The target is a CYTH domain-containing protein from Eubacteriales.

Target sequence: MIEVEIKLPLFRRSVTERTLTAFGFKPGNLVKESDFYFTSDFHDFMKTDEALRIRTCDNFNTRETASFLTYKGAKLDTVSTTRKELETRIDDAETTREILISLGYKRLYPVTKLRQYYHKGMMTACVDQVEGLGSFLELEILVNTLEEKENALQSIEALLLDMGSSLRETTRKSYLAMLLSKGSPD

Starting minibinder sequence: SEEESVEEFLRLLDRLERDPNDAAAQQQAAELIFRRRDSPNFRGLRGHLVPEARRAVTRRIREIRARHDQ

Here is the predicted structure of the unmutated complex.
């Protein structure tokens, strides 16, 4: 599964949410995502542009909590944050953390956000309020092949243009990278 | 509900981003955070505020706690 994704810094979160609704997106869950990232000396994910994380999602709509172990591969192009993604649900985030630490992984800076999901057909929009960084829009489409990626990216770009934005205004930096550098998307 | 509380918090974030010195929004955010203080999902919400608003909301939370503890 390939995640075709872009990330757009926002100045007015509520305007973006109204715009998504006007374009036919339906609101989904509102969640708190608490992410802890890991790296190691024997496999430096920061150097290879990969990611390993434990994510805990607290769903404000259902009151359920779920945790996930996620691997993300290096970016597959120069215009988006498209990556291979492997994700599995885990029963015990603390034990999983201890396993990774025992294997020689080191915990990196945490990323915490409040995320509002929106859905329209194959497209998912996430309106994020990220602790320490501010507001962002993520647009994503999941595809099976690299051939499907270009059509998905065209769909995302078309929506950005209709919203009065463009790919030029997007960032390819992860929230973790922004927090570590105190980057300009703040 | 928790959903209603987080939606309220997001609206207060929008107000405080536009005007960090909005006293009514500062007080409402402080009251919400104090009211939800025992919920793990509301831990650390102040970290989403811009620095000026965060300092003011933190001060107001202390005042609310002091009054509550009397």
């Amino acid at each position: 599964m390939i995640e075709v994704e872009i990330k757009l810094p926002l100045f007015r979160r509520s305007v973006t949410e109204r715009t998504l609704t006007a374009f036919g997106f339906k609101p989904g869950n509102l969640v708190k995502e608490s992410d802890f990232y890991f790296t190691s000396d024997f496999h430096d994910f920061m150097k290879t542009d990969e990611a390993l994380r434990i994510r805990t999602c607290d769903n404000f709509n259902t009151r359920e909590t779920a945790s996930f172990l996620t691997y993300k591969g290096a970016k597959l192009d120069t215009v988006s944050t498209t990556r291979k993604e492997l994700e599995t649900r885990i029963d015990d985030a603390e034990t999983t953390r201890e396993i990774l630490i025992s294997l020689g992984y080191k915990r990196l800076y945490p990323v915490t956000k409040l995320r509002q999901y929106y859905h329209k057909g194959m497209m998912t929009a996430c309106v994020d309020q990220v602790e320490g960084l501010g507001s962002f829009l993520e647009l994503e489409i999941l595809v099976n092949t690299l051939e499907e990626k270009e059509n998905a990216l065209q769909s995302i770009e078309a929506l950005l243009l209709d919203m009065g934005s463009s790919l030029r205004e997007t960032t390819r930096k992860s929230y973790l990278a922004m927090l570590l550098s105190k980057g300009s998307p703040d | 509900s928790e959903e209603e509380s987080v939606e309220e918090f997001l609206r207060l974030l929008d107000r405080l981003e536009r005007d960090p010195n909005d006293a009514a929004a500062q007080q409402q955010a402080a009251e919400l955070i104090f009211r939800r203080r025992d919920s793990p999902n509301f831990r650390g919400l102040r970290g989403h505020l811009v620095p000026e608003a965060r300092r003011a909301v933190t001060r107001r939370i202390r005042e609310i706690r002091a009054r509550h503890d009397q």

All the structures and binding effects described here come from computation, and none has been measured.

What does D14->T do to the starting design? D14, in the binder's first helix, forms a salt bridge with the target's R13.

Prediction: The modelled interaction gets weaker, and the variant has no reliable bound structure. Threonine is polar but neutral, so losing the charge that pairs with arginine is the likely cause. D14 stays.

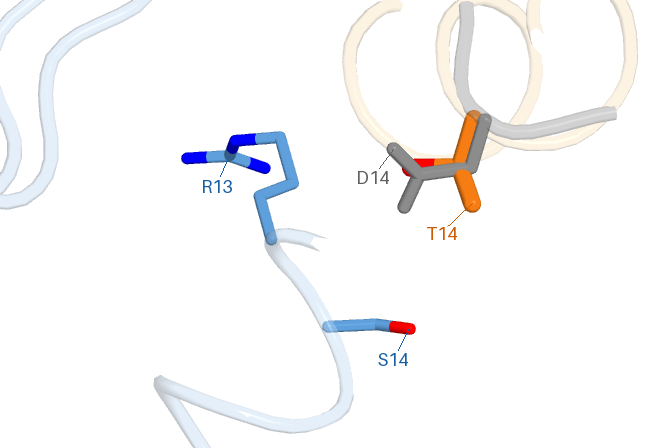
D14->T is shown near target R13 and S14, with the old side chain in gray, the new one in orange and the target's residues in blue. In every panel, a dashed line is a polar contact in that particular model; the text follows the consensus of the predictions, so the two can differ.

How does L10->N fare, one helical turn away? The binder's L10 rests against target R13 and L30 and also makes a backbone hydrogen bond with R13.

Prediction: This variant comes out behind the starting design, and its placement on the target is uncertain. Asparagine is close to leucine in size, but its polar amide is probably a poor partner for L30 and the hydrocarbon stem of R13.

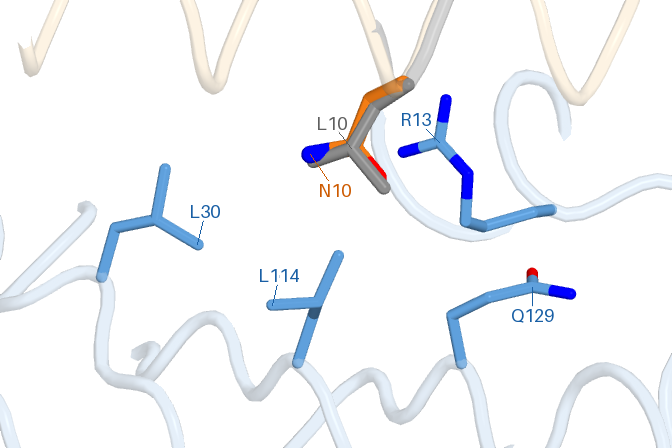
L10->N is laid onto the earlier design's pose, among target R13, L30, L114 and Q129.

What about L45->A? L45 sits in a binder loop, where it makes a hydrophobic contact with the target's L114.

Prediction: Predicted affinity decreases relative to the start. No trustworthy complex emerges, but alanine's lone methyl group is plausibly too short to reach L114.

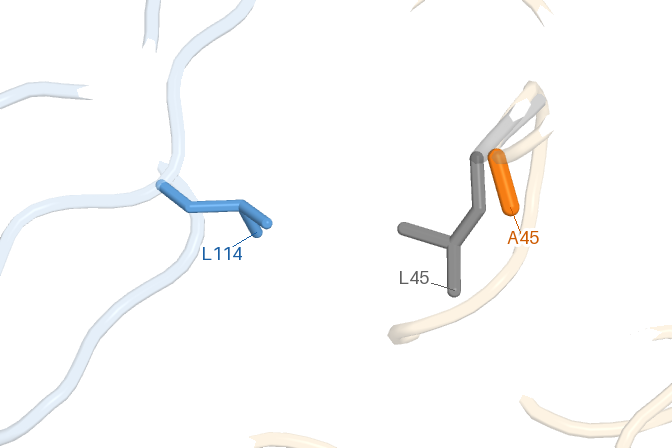
L45->A appears beside target L114, with the variant superimposed on the earlier design's pose.

And L45->V? This mutation replaces the same leucine, next to target L114, with a branched side chain of intermediate size.

Prediction: Valine is also inferior to the start by the score, again without a dependable binding geometry. Both replacements are nonpolar and shorter than leucine, which suggests that this position needs reach as well as hydrophobicity.

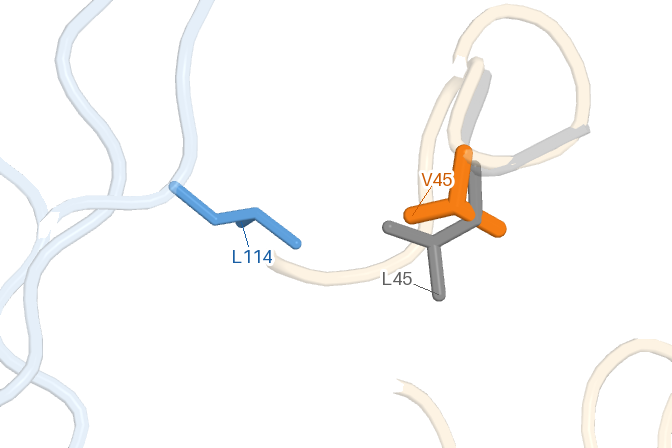
L45->V is overlaid on the earlier design's pose, next to target L114.

What happens with E2->L? Near the beginning of the first helix, the binder's E2 only grazes target F60 and R63.

Prediction: The predicted effect is negative, so the starting sequence remains the best design so far. The variant cannot be placed with confidence, and such slight original contacts do not explain the loss.

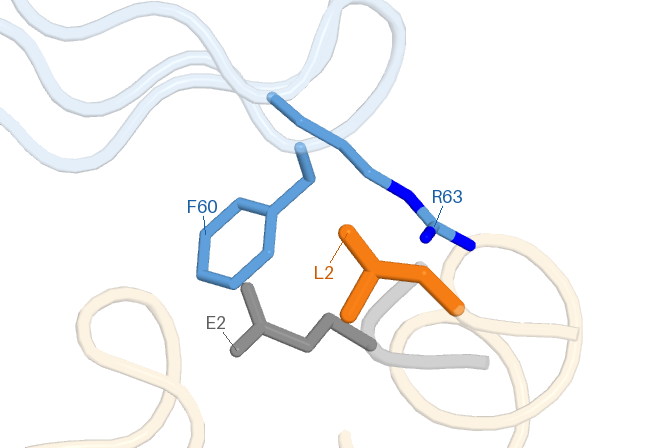
E2->L is shown with target F60 and R63.

How does the interface respond to H48->Y? In the binder's loop, H48 lies against target K113, L114, Q129 and E131, and hydrogen bonds to the backbone of Q129 and E131.

Prediction: The modelled interaction gets much stronger, and this variant becomes the best design so far. Y48 keeps histidine's packing partners and adds target V130, although the hydrogen bonds disappear. The larger aromatic ring probably covers these target strands more fully, enough to outweigh the lost polar contacts.

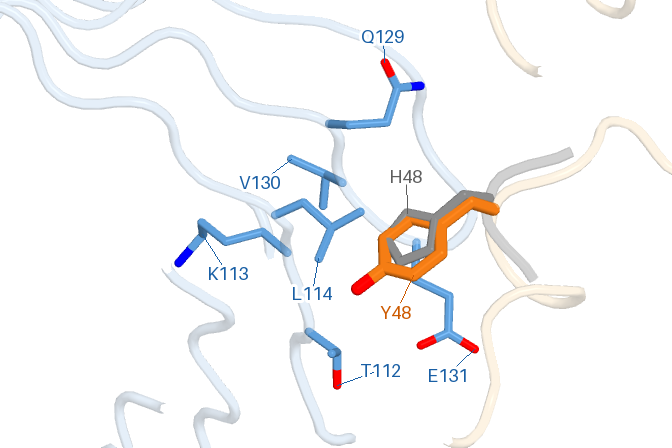
H48->Y is shown against target T112, K113, L114, Q129, V130 and E131.

With Y48 in place, what does L13->A do? L13, on the binder's first helix, leans on the target's Q129.

Prediction: Predicted affinity decreases sharply, and L13 is retained. Alanine makes no lasting contact with the target. The hydrogen bond from binder E17 to Q129 also goes, while Y48 gains a backbone hydrogen bond to that glutamine. Leucine's bulk seems to help seat the helix, a reminder that even a polar residue like glutamine offers a surface for packing.

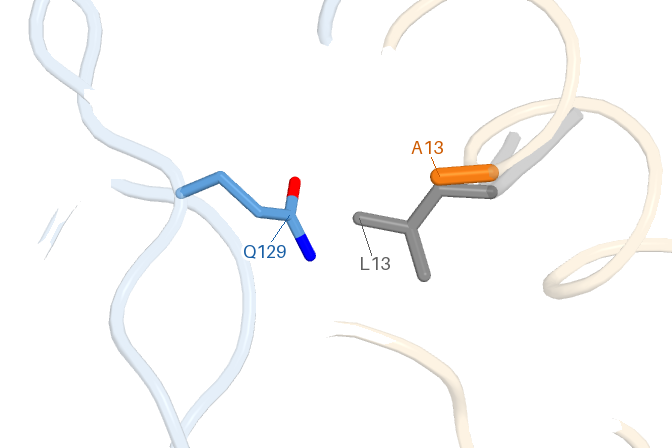
L13->A is shown beside target Q129.

What follows from Y48->T? The binder's tyrosine spans target K113, L114, Q129, V130 and E131.

Prediction: The variant falls far behind the best design so far in the prediction, and no convincing bound arrangement is found. Threonine has a hydroxyl, as tyrosine does, but lacks the flat ring that both tyrosine and histidine offer. Broad ring packing therefore looks like the useful property, and Y48 stays.

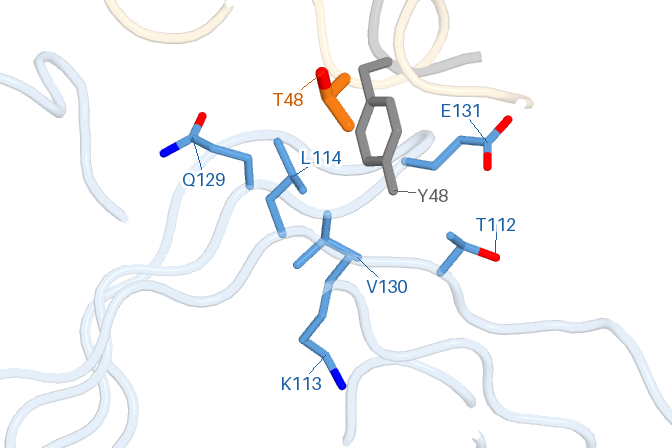
Y48->T is shown with target residues T112 to L114 and Q129 to E131.

What does reversing a charge with E7->R do? E7, in the binder's first helix, makes only marginal contact with target L30.

Prediction: Predicted affinity increases, and R7 is carried forward alongside Y48. The arginine settles against L30 and hydrogen bonds to target Q116, while binder F42 loses its contact with target F60. Arginine likely suits this spot because its long stem can lie on a nonpolar neighbor while its tip donates a hydrogen bond farther away.

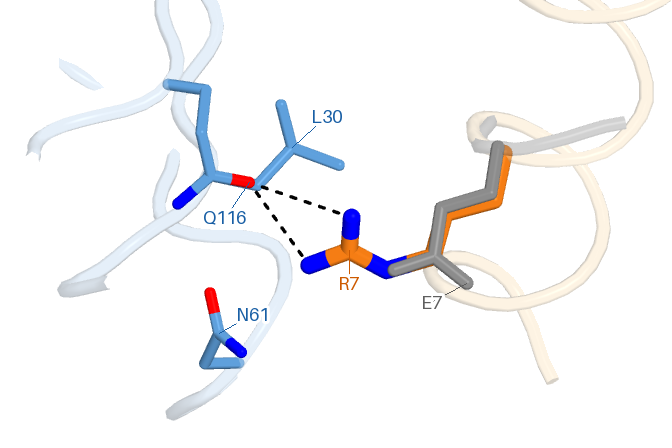
E7->R is shown near target L30, N61 and Q116.

How do E17->V and L45->M fare together? In the best design so far, E17 on the first helix hydrogen bonds to target Q129, and the loop's L45 now only brushes target L114.

Prediction: The pair is superior by the score, and both mutations are kept. V17 has no consistent target contact, and M45 touches L114 only lightly. Elsewhere, binder V6 gains contact with L114, while binder L10 loses its packing and backbone hydrogen bond with target R13. The helix may be settling a little differently, but the contacts do not clearly explain the gain, and neither mutation can be credited alone.

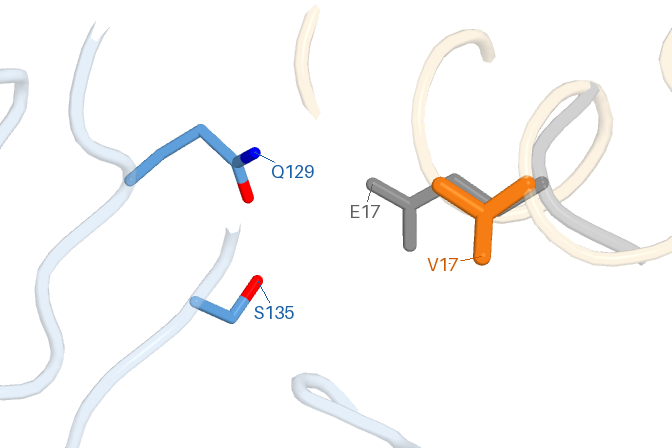
E17->V is shown with target Q129 and S135.

What comes of combining V6->L and D14->F? Both lie in the binder's first helix, where V6 nestles among target L30, F60 and L114, and D14 pairs with target R13.

Prediction: The modelled interaction gets much weaker, leaving no reliable picture of the complex, and neither mutation is kept. Phenylalanine cannot form the salt bridge, which fits the result for D14->T. Leucine might also crowd the space that valine fills, but the two effects cannot be separated.

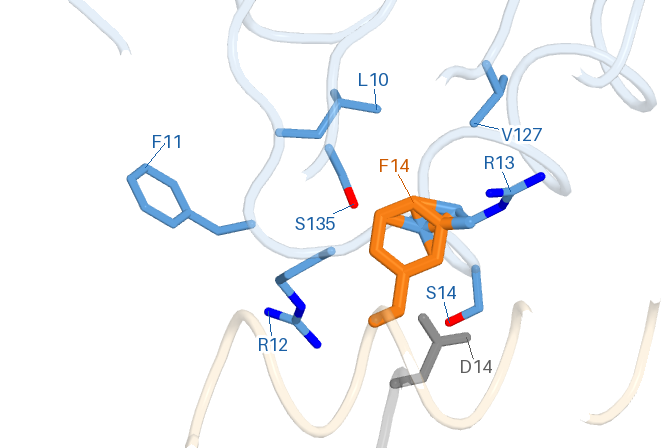
D14->F is shown among target residues including F11, R12, R13 and S14.

What if the binder's loop gains a side chain through G47->D? G47 meets the target's G132 through a hydrogen bond between their backbones.

Prediction: Predicted affinity is essentially unchanged, so the design keeps glycine. D47 preserves the backbone bond and touches target E131, but this brings negative charges close together. Binder L10 and M45 also gain packing against target R13 and L114, respectively. The extra contact and the repulsion may roughly cancel.

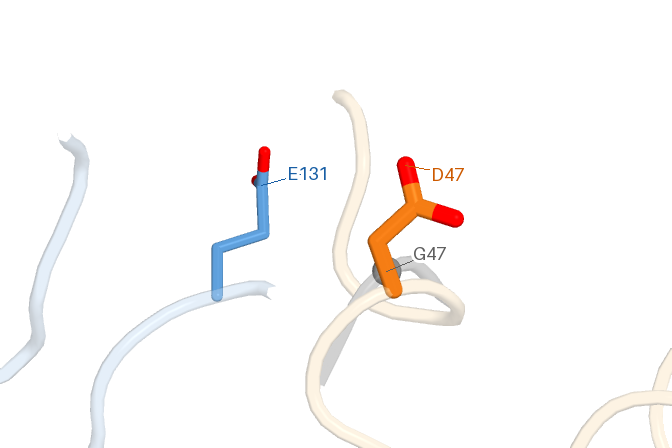
G47->D is shown next to target E131.

What is the effect of E2->H? In the best design so far, this glutamate on the first helix rests against target F60.

Prediction: The predicted effect is negative, and E2 remains. Histidine contacts target R63 instead. Binder F42 regains F60 and binder R43 makes a backbone hydrogen bond to target K32, but binder V6 loses target L114. Since leucine also fares worse here, glutamate's negative charge may be useful near R63, although no salt bridge is seen.

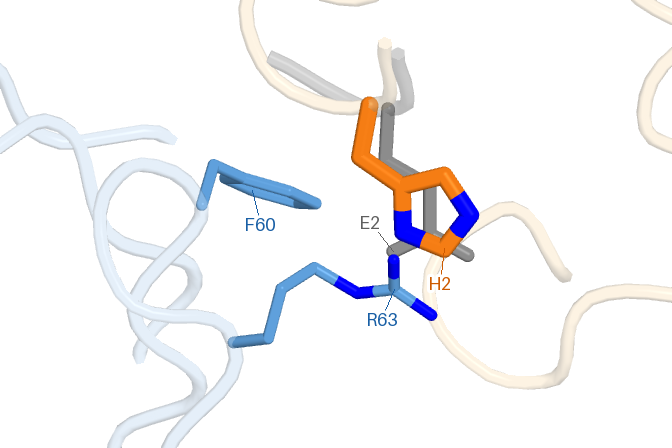
E2->H is shown alongside target F60 and R63.

How does L10->V play out? The binder's L10, in the middle of the first helix, now sits against target Q129.

Prediction: The variant is far inferior by the score and is set aside. V10 contacts target R13 instead, and the salt bridge between R13 and binder D14 is lost. Valine is shorter than leucine, branches closer to the backbone and is less favorable in helices, so it may disturb the local fit. Together with L10->N, this suggests that both leucine's shape and its nonpolar character matter.

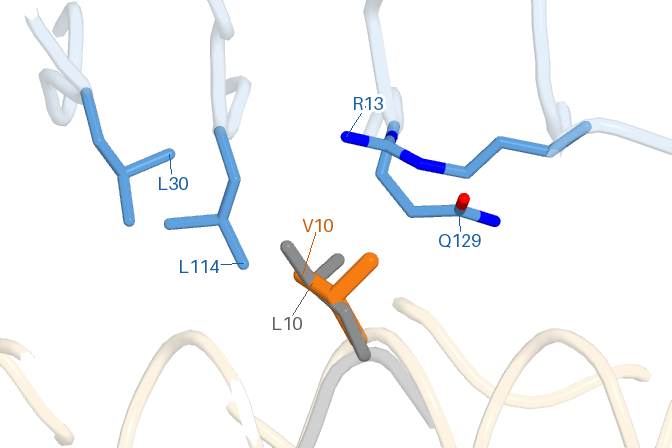
L10->V is shown among target R13, L30, L114 and Q129.

What happens when D14->M is paired with G47->S? On the binder's first helix, D14 makes its salt bridge with target R13, while in the loop G47 shares a backbone hydrogen bond with target G132.

Prediction: Predicted affinity decreases steeply, the variant's position on the target is unresolved, and neither mutation is carried forward. Methionine, like the threonine and phenylalanine tried at 14, has no charge to offer R13, so the missing salt bridge is a plausible contributor. Serine may also restrict a loop shape that glycine allows, but its share of the loss is unknown because it is not tested alone.

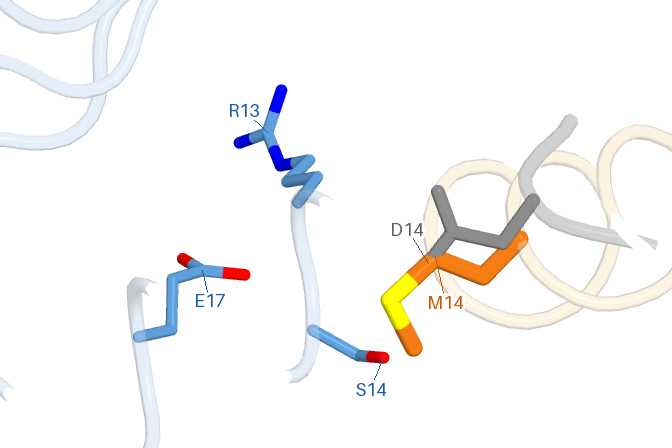
D14->M is shown near the target's R13, S14 and E17.

The best design overall carries E7->R, E17->V, L45->M and H48->Y. It comes out far ahead of the start in the prediction, and its interface is modelled with confidence.

Final minibinder sequence: SEEESVREFLRLLDRLVRDPNDAAAQQQAAELIFRRRDSPNFRGMRGYLVPEARRAVTRRIREIRARHDQ

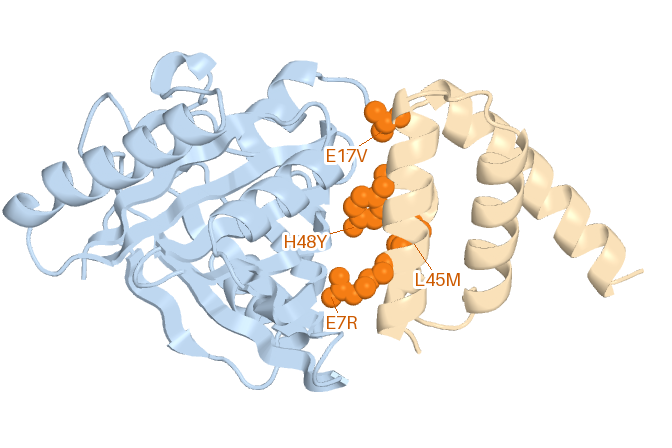
The whole final complex is shown with the target in pale blue, the binder in pale orange and the side chains that differ from the start as orange spheres.

Against this target, the predictions favor a helix and a loop that together cover a stretch of strands. In the binder's loop, position 48 does best with a broad aromatic ring, with tyrosine lying across target K113, L114 and Q129 to E131. Binder N41 and G47 add backbone hydrogen bonds with target K32 and G132. Position 45 appears to prefer a longer nonpolar side chain, either leucine or the methionine that arrives together with V17.

On the binder's helix, the predictions favor leucines at 10 and 13 against target Q129, an arginine at 7 that reaches target L30 and Q116, and an aspartate at 14 to pair with target R13. Glutamate is preferred at 2, where it joins binder E3 and V6 around target F60. The changes they disfavor are shortening the side chains at 10, 13 or 45, making position 10 polar, removing the negative charge at 2 or 14, and giving up the ring at 48.